# A nanobody against a helical face of a thiol-disulfide isomerase-like protein

The site on this bacterial thiol-disulfide isomerase-like protein posed a problem of mixed chemistry. Its helices displayed leucine and phenylalanine among serines, threonines and acidic residues, so a binder had to cover oily surface without stranding polar groups that water would otherwise satisfy.

Target sequence: MKKIIICLCLLILYRQSFAQTDTLPHVLIKRSNGTKLYASELTNQGKPILISFWATWCKFCIAELSAISSQYKSWQDSTGVKLVAISTDAGVTEEYIKKFAERRNWPFEIYWDYKKSLKNSMGVQEIPHILLVHASGRIIWQKIGFNPGDETIIFAKLSELLLTQKIIK

Starting nanobody: QLQLVESGGGLVQAGGSLRLSCTASGSSNLSGWFRQGPGKEREFVASIIVGSGVTYYVDSVKGRFTISRDNAKNTLYLQMNSLKSEDTAVYYCAATVYRNGINTVHWGKGTRVTVSS

This is the structural model for those sequences.
């Protein structure tokens, strides 16, 4: 019995940490111009949203967002999807985050989780962390980490949602 | 209304090949293939963005299945090679039309694929 308990604890320790909420919580974030909004107000006019948690120091986050950026117009033209990139940086300004994204020609809406209230409320621990949010506001899929080519997995899941979604009309 | 008609299903031995076709009555923005095996829920197989031609696959079919499209004919294809018994399913063509900010999904009636051992 003790050996089985030890093995179970080791398995728990290696488990990836997924977001623990079903919807976007009512917590404040910042726009790139410094104004605030509640994360629950993030919508896409009845279309799905991709939410990316990132930071300026996170090489794999930058790789993910840059890979998506190169395909983003095609994704938007075919589906109407919006990606919202939410920085988890500490000790910076909204202007620093804005210019970081501009230098990379990222076409995304950029927000800042300046108090880390959003990531903490959602149980988001590791980045990059990307979530697919249904038009209803429900989080229907998420992925932690990024390897080159993984943007195909992200769009495959978006494709699956749209091609099976009986409530999109 | 977009109409989708699948063809090319049938009985095939494991290791064999089939090519599915889906003829559409008009253009779409995103199209793909789904399948439903006995006692299972419908699952994603592959998709293609009509404009760019970029393709996506579920891991279980990568290297064996190829999605493609003849845009002049509004025809979607699924080339299925190295078929396995677990590929037995009804295969459905699906497409979205993204217009005026709205995604509208259209489905075909399906074509049956049976892979015998």

All structures and all effects on binding were computed rather than measured. Numbering is sequential along each chain and follows no antibody scheme. Each round mutated the best nanobody so far, called the parent.

## The helical face and its edges

Round 1 combined I to L at position 49 with Y to Q at position 56, and was predicted to destabilize the complex. In the parent, both residues lay against target F155, and Y56 also touched target T152 and A156 and hydrogen-bonded to Q71 and W75. The mutant could not be placed reliably. Losing the ring was a plausible cause, though the two mutations were not separated.

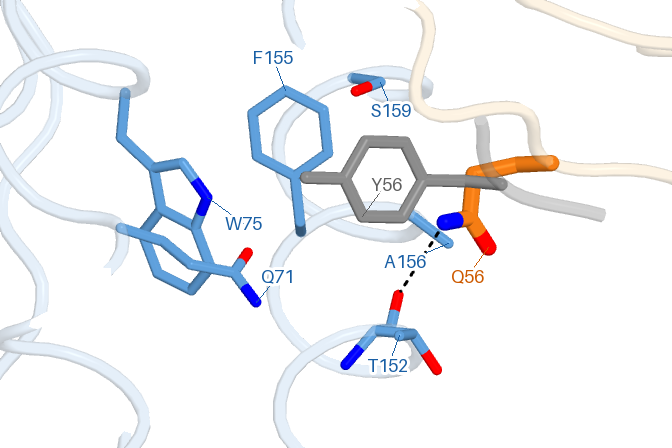
Y to Q at position 56, with the old side chain gray, the new one orange, and target residues including Q71, W75 and F155 blue. Throughout, dashed lines are the polar contacts of just the one model drawn; some don't hold up in repeat predictions, and the text doesn't count them.

Round 2, S to H at position 47, was expected to weaken binding greatly. The serine had donated or accepted a hydrogen bond at target S159. No dependable pose emerged for histidine, whose ring was probably too large for a spot that suited a hydroxyl.

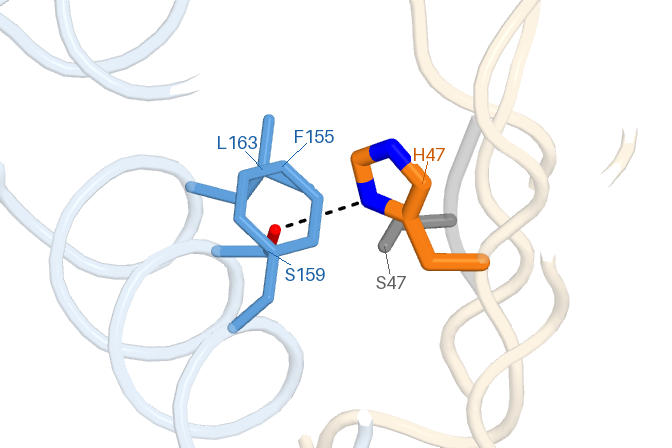
S to H at position 47, beside target F155, S159 and L163.

For round 3, I to R at position 102, predicted binding held about steady. Neither side chain kept a consistent target contact, which may explain why a charge was tolerated. Binder F44 lost its contact with target A156, and binder Y56 its hydrogen bond to target Q71, at no evident cost. The parent was retained.

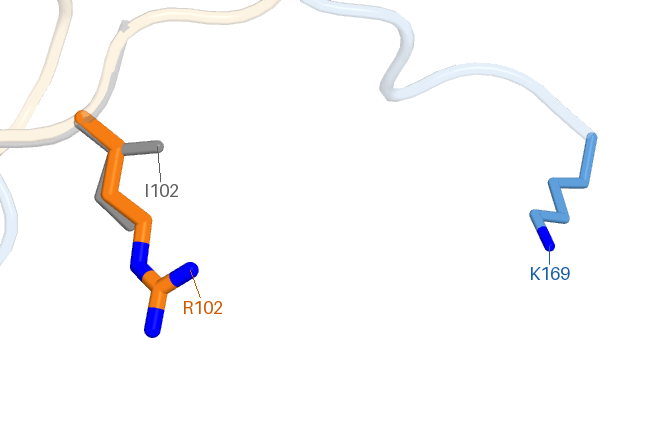
I to R at position 102, with target K169.

Round 4, Y to N at position 98, left the nanobody a weaker binder in the prediction. The tyrosine had spread across target K47, S78, T79 and G80, where a helix gives way to a loop. The new pose was uncertain, but a short, polar amide seemed a poor cover for that surface.

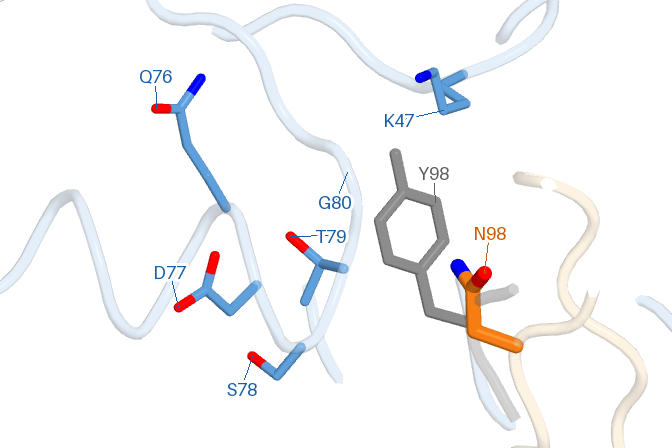
Y to N at position 98, near target K47 and Q76 through G80.

Round 5 brought S to K at position 47, G to W at position 101 and N to E at position 103, and modelled affinity was sharply reduced. In the parent, S47 had hydrogen-bonded to target S159, N103 had bonded to the backbone of target T79, and G101 had grazed target K47. Added bulk or charge could have disturbed any of these, and there was no trustworthy pose to say which.

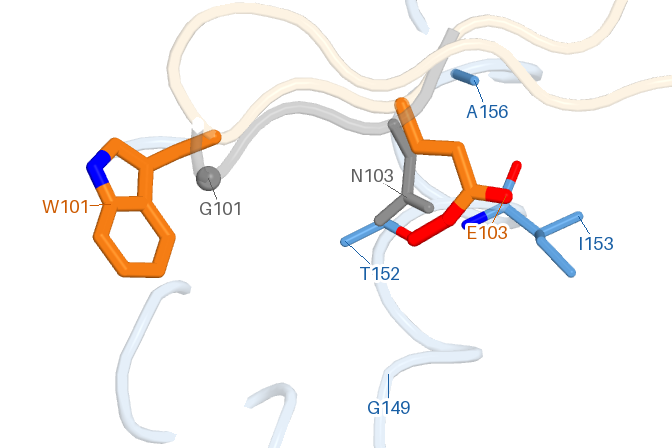
N to E at position 103 and G to W at position 101, with the parent overlaid on the new pose near target T152, I153 and A156.

Round 6, Y to L at position 98, left the computed stability of the complex essentially unchanged. Leucine only brushed the region that tyrosine had covered. Binder I49 gained contact with target S78, while the same contacts lapsed as in round 3. Set against asparagine, this suggested that a sizeable nonpolar group sufficed even without a ring. The parent kept its tyrosine.

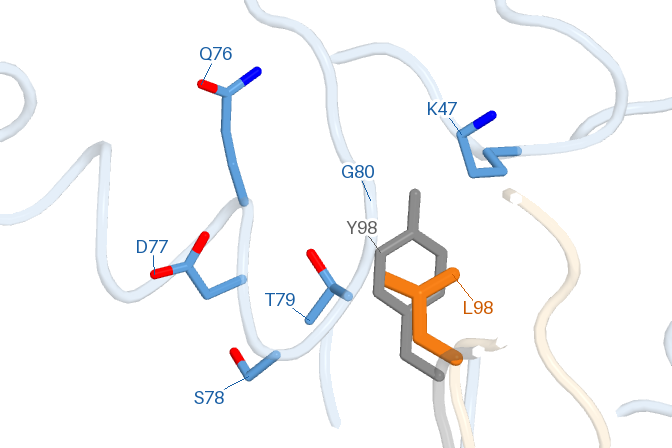
Y to L at position 98, near target K47 and Q76 through G80.

## Around target F155

Round 7, I to Q at position 49, was expected to weaken binding severely. Isoleucine had rested on the ring of target F155. The mutant had no convincing pose, but the likely penalty was burying an amide where hydrocarbon had met hydrocarbon.

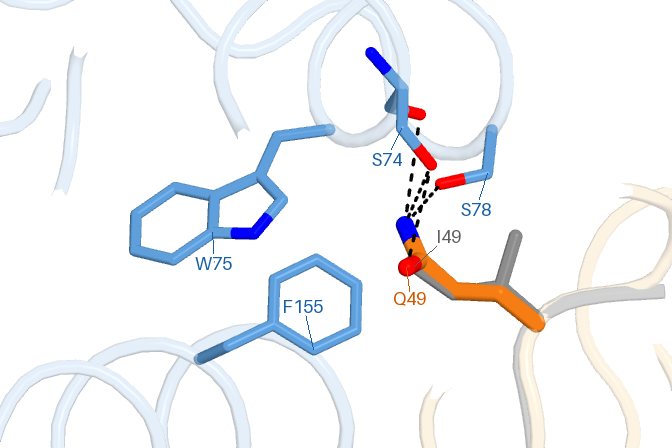
I to Q at position 49, with target S74, W75, S78 and F155.

For round 8, I to M at position 49 with Y to R at position 56, predicted binding was far lower. As in round 1, two partners of target F155 were replaced together, and the pose became unreliable. Flexible chains, one of them charged, probably fitted this patch poorly, though neither could be blamed alone.

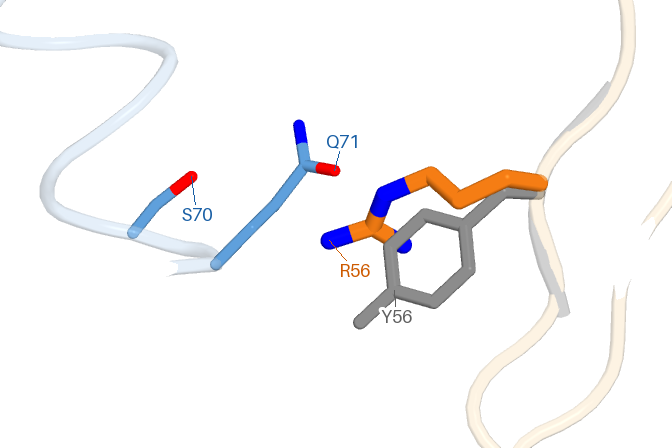
Y to R at position 56, with the parent overlaid on the new pose near target S70 and Q71.

Round 9, Y to L at position 56, made the nanobody a much weaker predicted binder. Its placement was uncertain, but leucine could not supply tyrosine's hydrogen bonds to target Q71 and W75, or its flat ring against T152, F155 and A156. Hydrophobicity alone appeared insufficient here.

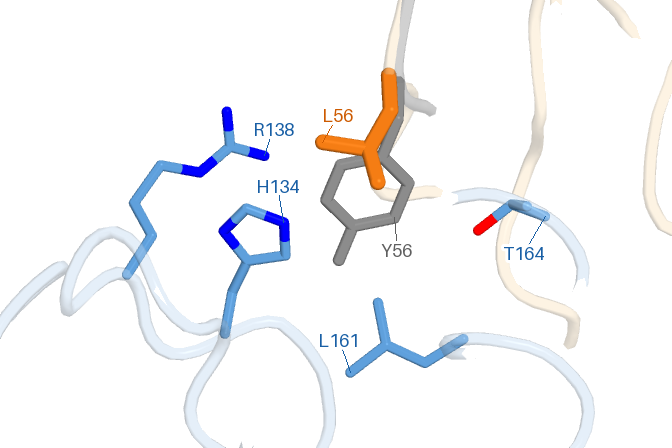
Y to L at position 56, with the parent overlaid on the new pose near target H134, R138, L161 and T164.

## The helix end at target L162 and L163

After round 10, which combined L to K at position 30, T to W at position 96 and Y to N at position 98, computed affinity fell steeply. Binder L30 had contacted target F155, S159 and L163, and binder T96 had met target L162 and L163. No reliable pose remained. The asparagine had already been unfavorable alone, and a charge and a bulky ring among the leucines may have compounded it.

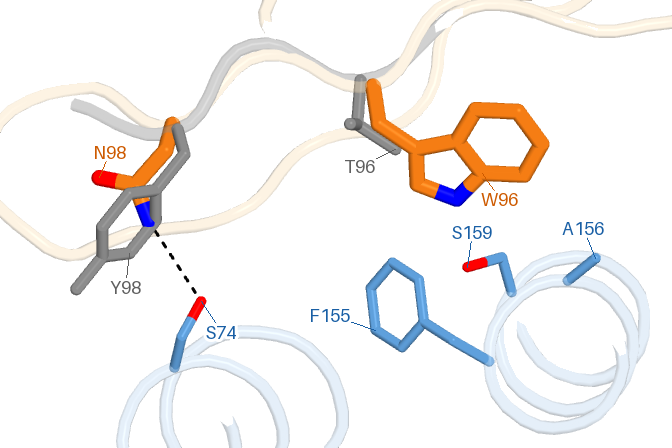
Y to N at position 98 and T to W at position 96, with the parent overlaid on the new pose near target S74, F155, A156 and S159.

Round 11, T to Y at position 96, was predicted to make the complex less stable. Threonine had fitted against target L162 and L163, whereas the tyrosine variant could not be positioned with confidence. Its long, rigid side chain may have exceeded the available room.

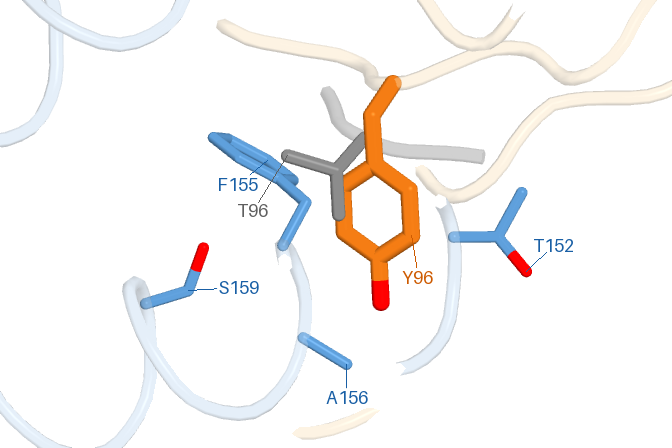
T to Y at position 96, with the parent overlaid on the new pose near target T152, F155, A156 and S159.

Round 12, T to L at position 96, was expected to improve binding greatly. Leucine lay against target L162, though no longer against L163. Elsewhere, binder F44 gained contact with target S159, and the backbone of binder G101 hydrogen-bonded to target K47. A medium aliphatic chain probably matched the target leucine better than threonine or tyrosine did, letting the neighboring surface settle. This became the parent.

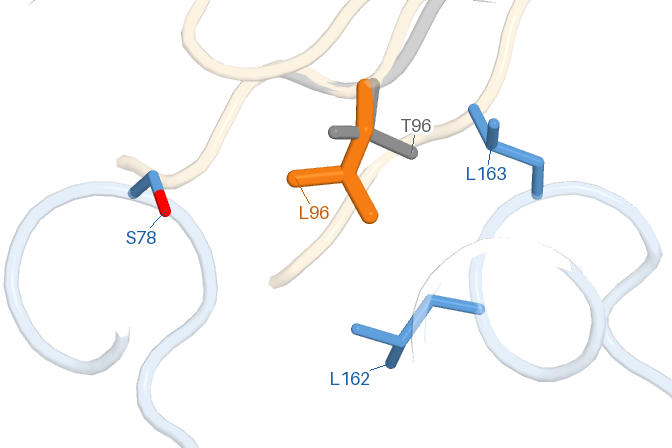
T to L at position 96, with target S78, L162 and L163.

For round 13, S to E at position 31 with V to N at position 105, modelled binding was higher. Valine had simply touched target L163, while asparagine contacted both L163 and Q165 and hydrogen-bonded to their backbones. The glutamate only skimmed target L163, where serine had made no lasting contact, and binder L96 now reached target T79. Satisfying exposed backbone at a helix end was an attractive explanation, but neither mutation was isolated. Both were carried forward.

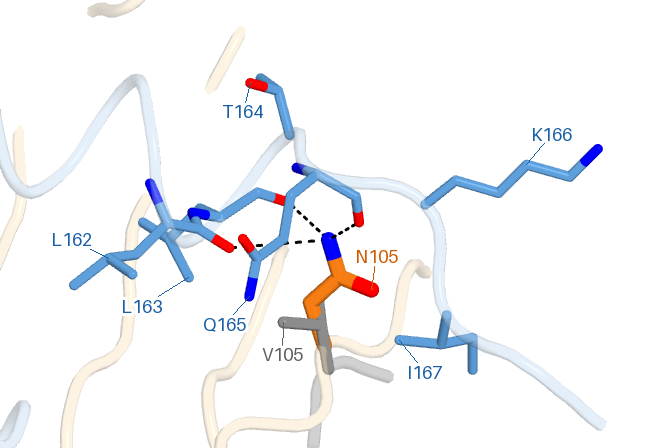
V to N at position 105, along target L162 through I167.

Round 14 joined G to S at position 51, V to S at position 54 and N to S at position 105, giving a stronger predicted binder. Position 51 still had no persistent contact, and position 54 still only grazed target Q71. Binder S105 kept the contact and backbone hydrogen bond with target L163 but gave up Q165. The contacts did not explain the gain. All three serines passed into the parent.

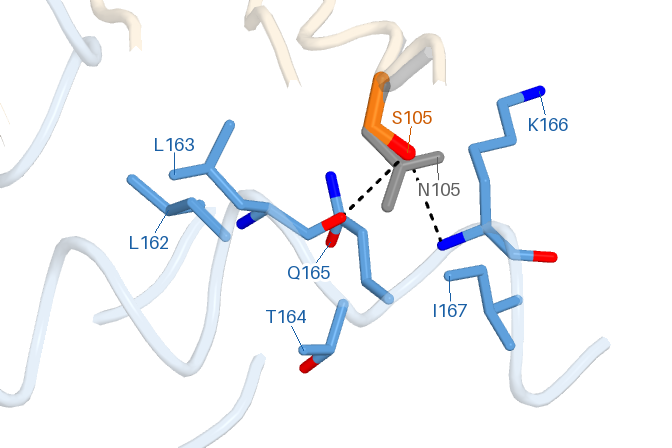
N to S at position 105, along target L162 through I167.

## The rim around target S78 and T79

After round 15, N to L at position 29, predicted affinity was reduced. Both side chains sat against target S78, but binder Y98 lost its contacts with target D77, S78 and T79. The cost therefore seemed indirect, perhaps from leucine displacing the tyrosine. The parent kept its asparagine.

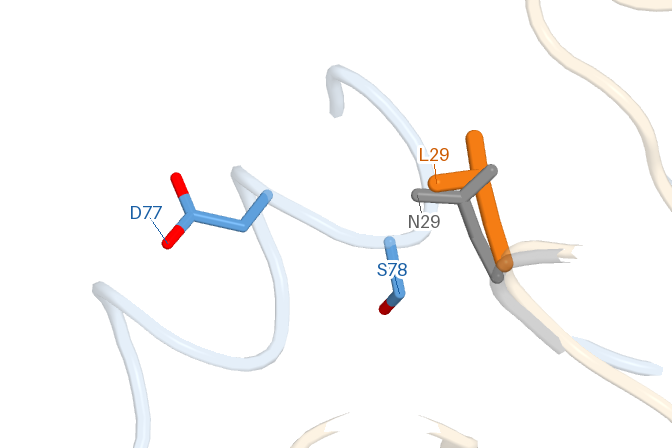
N to L at position 29, beside target D77 and S78.

Round 16, Y to L at position 98 with N to L at position 103, left the modelled complex about as stable as before. Binder L98 again touched the rim only lightly. Binder L103 traded a hydrogen bond to the target T79 backbone for packing against target K47, T79 and I168. Binder S105 gained a hydrogen bond to target Q165, while binder G101 lost its bond to target K47. These exchanges apparently cancelled, and the parent stood.

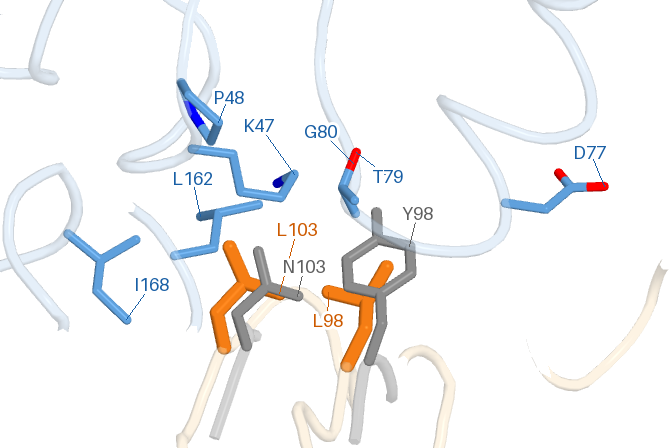
Y to L at position 98 and N to L at position 103, with target residues including K47, T79 and I168.

## The whole interface

The best design came from round 14 and was predicted to bind far better than the start. It carried S to E at position 31, G to S at position 51, V to S at position 54, T to L at position 96 and V to S at position 105, and its interface was modelled with confidence.

Final nanobody: QLQLVESGGGLVQAGGSLRLSCTASGSSNLEGWFRQGPGKEREFVASIIVSSGSTYYVDSVKGRFTISRDNAKNTLYLQMNSLKSEDTAVYYCAALVYRNGINTSHWGKGTRVTVSS

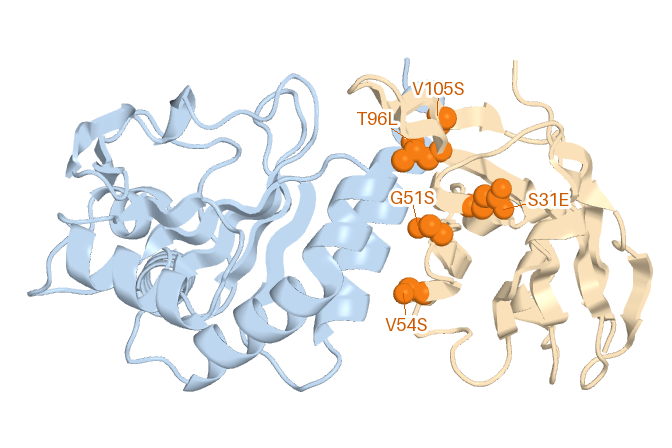
The final complex, with the target pale blue, the binder pale orange and the side chains that differ from the start as orange spheres.

The predictions favored close nonpolar packing on the target helix bearing F155, L162 and L163, supported by well-placed hydrogen bonds. On the binder, single mutations argued for isoleucine at 49, tyrosine at 56, a small hydroxyl at 47 and leucine at 96. Binder L30, F34, F44, A94 and W107 completed the cover of that helix, and S52 bonded to target S74, though none was tested alone.

At the edges, binder position 98 accepted tyrosine or leucine, and 29 did better with asparagine than leucine. The leading designs had a small polar residue at 105 bonded to the target backbone, although it always arrived with other mutations. The predictions argued against bulk at 47, an amide at 49 or 98, a purely aliphatic replacement at 56 and a large aromatic ring at 96.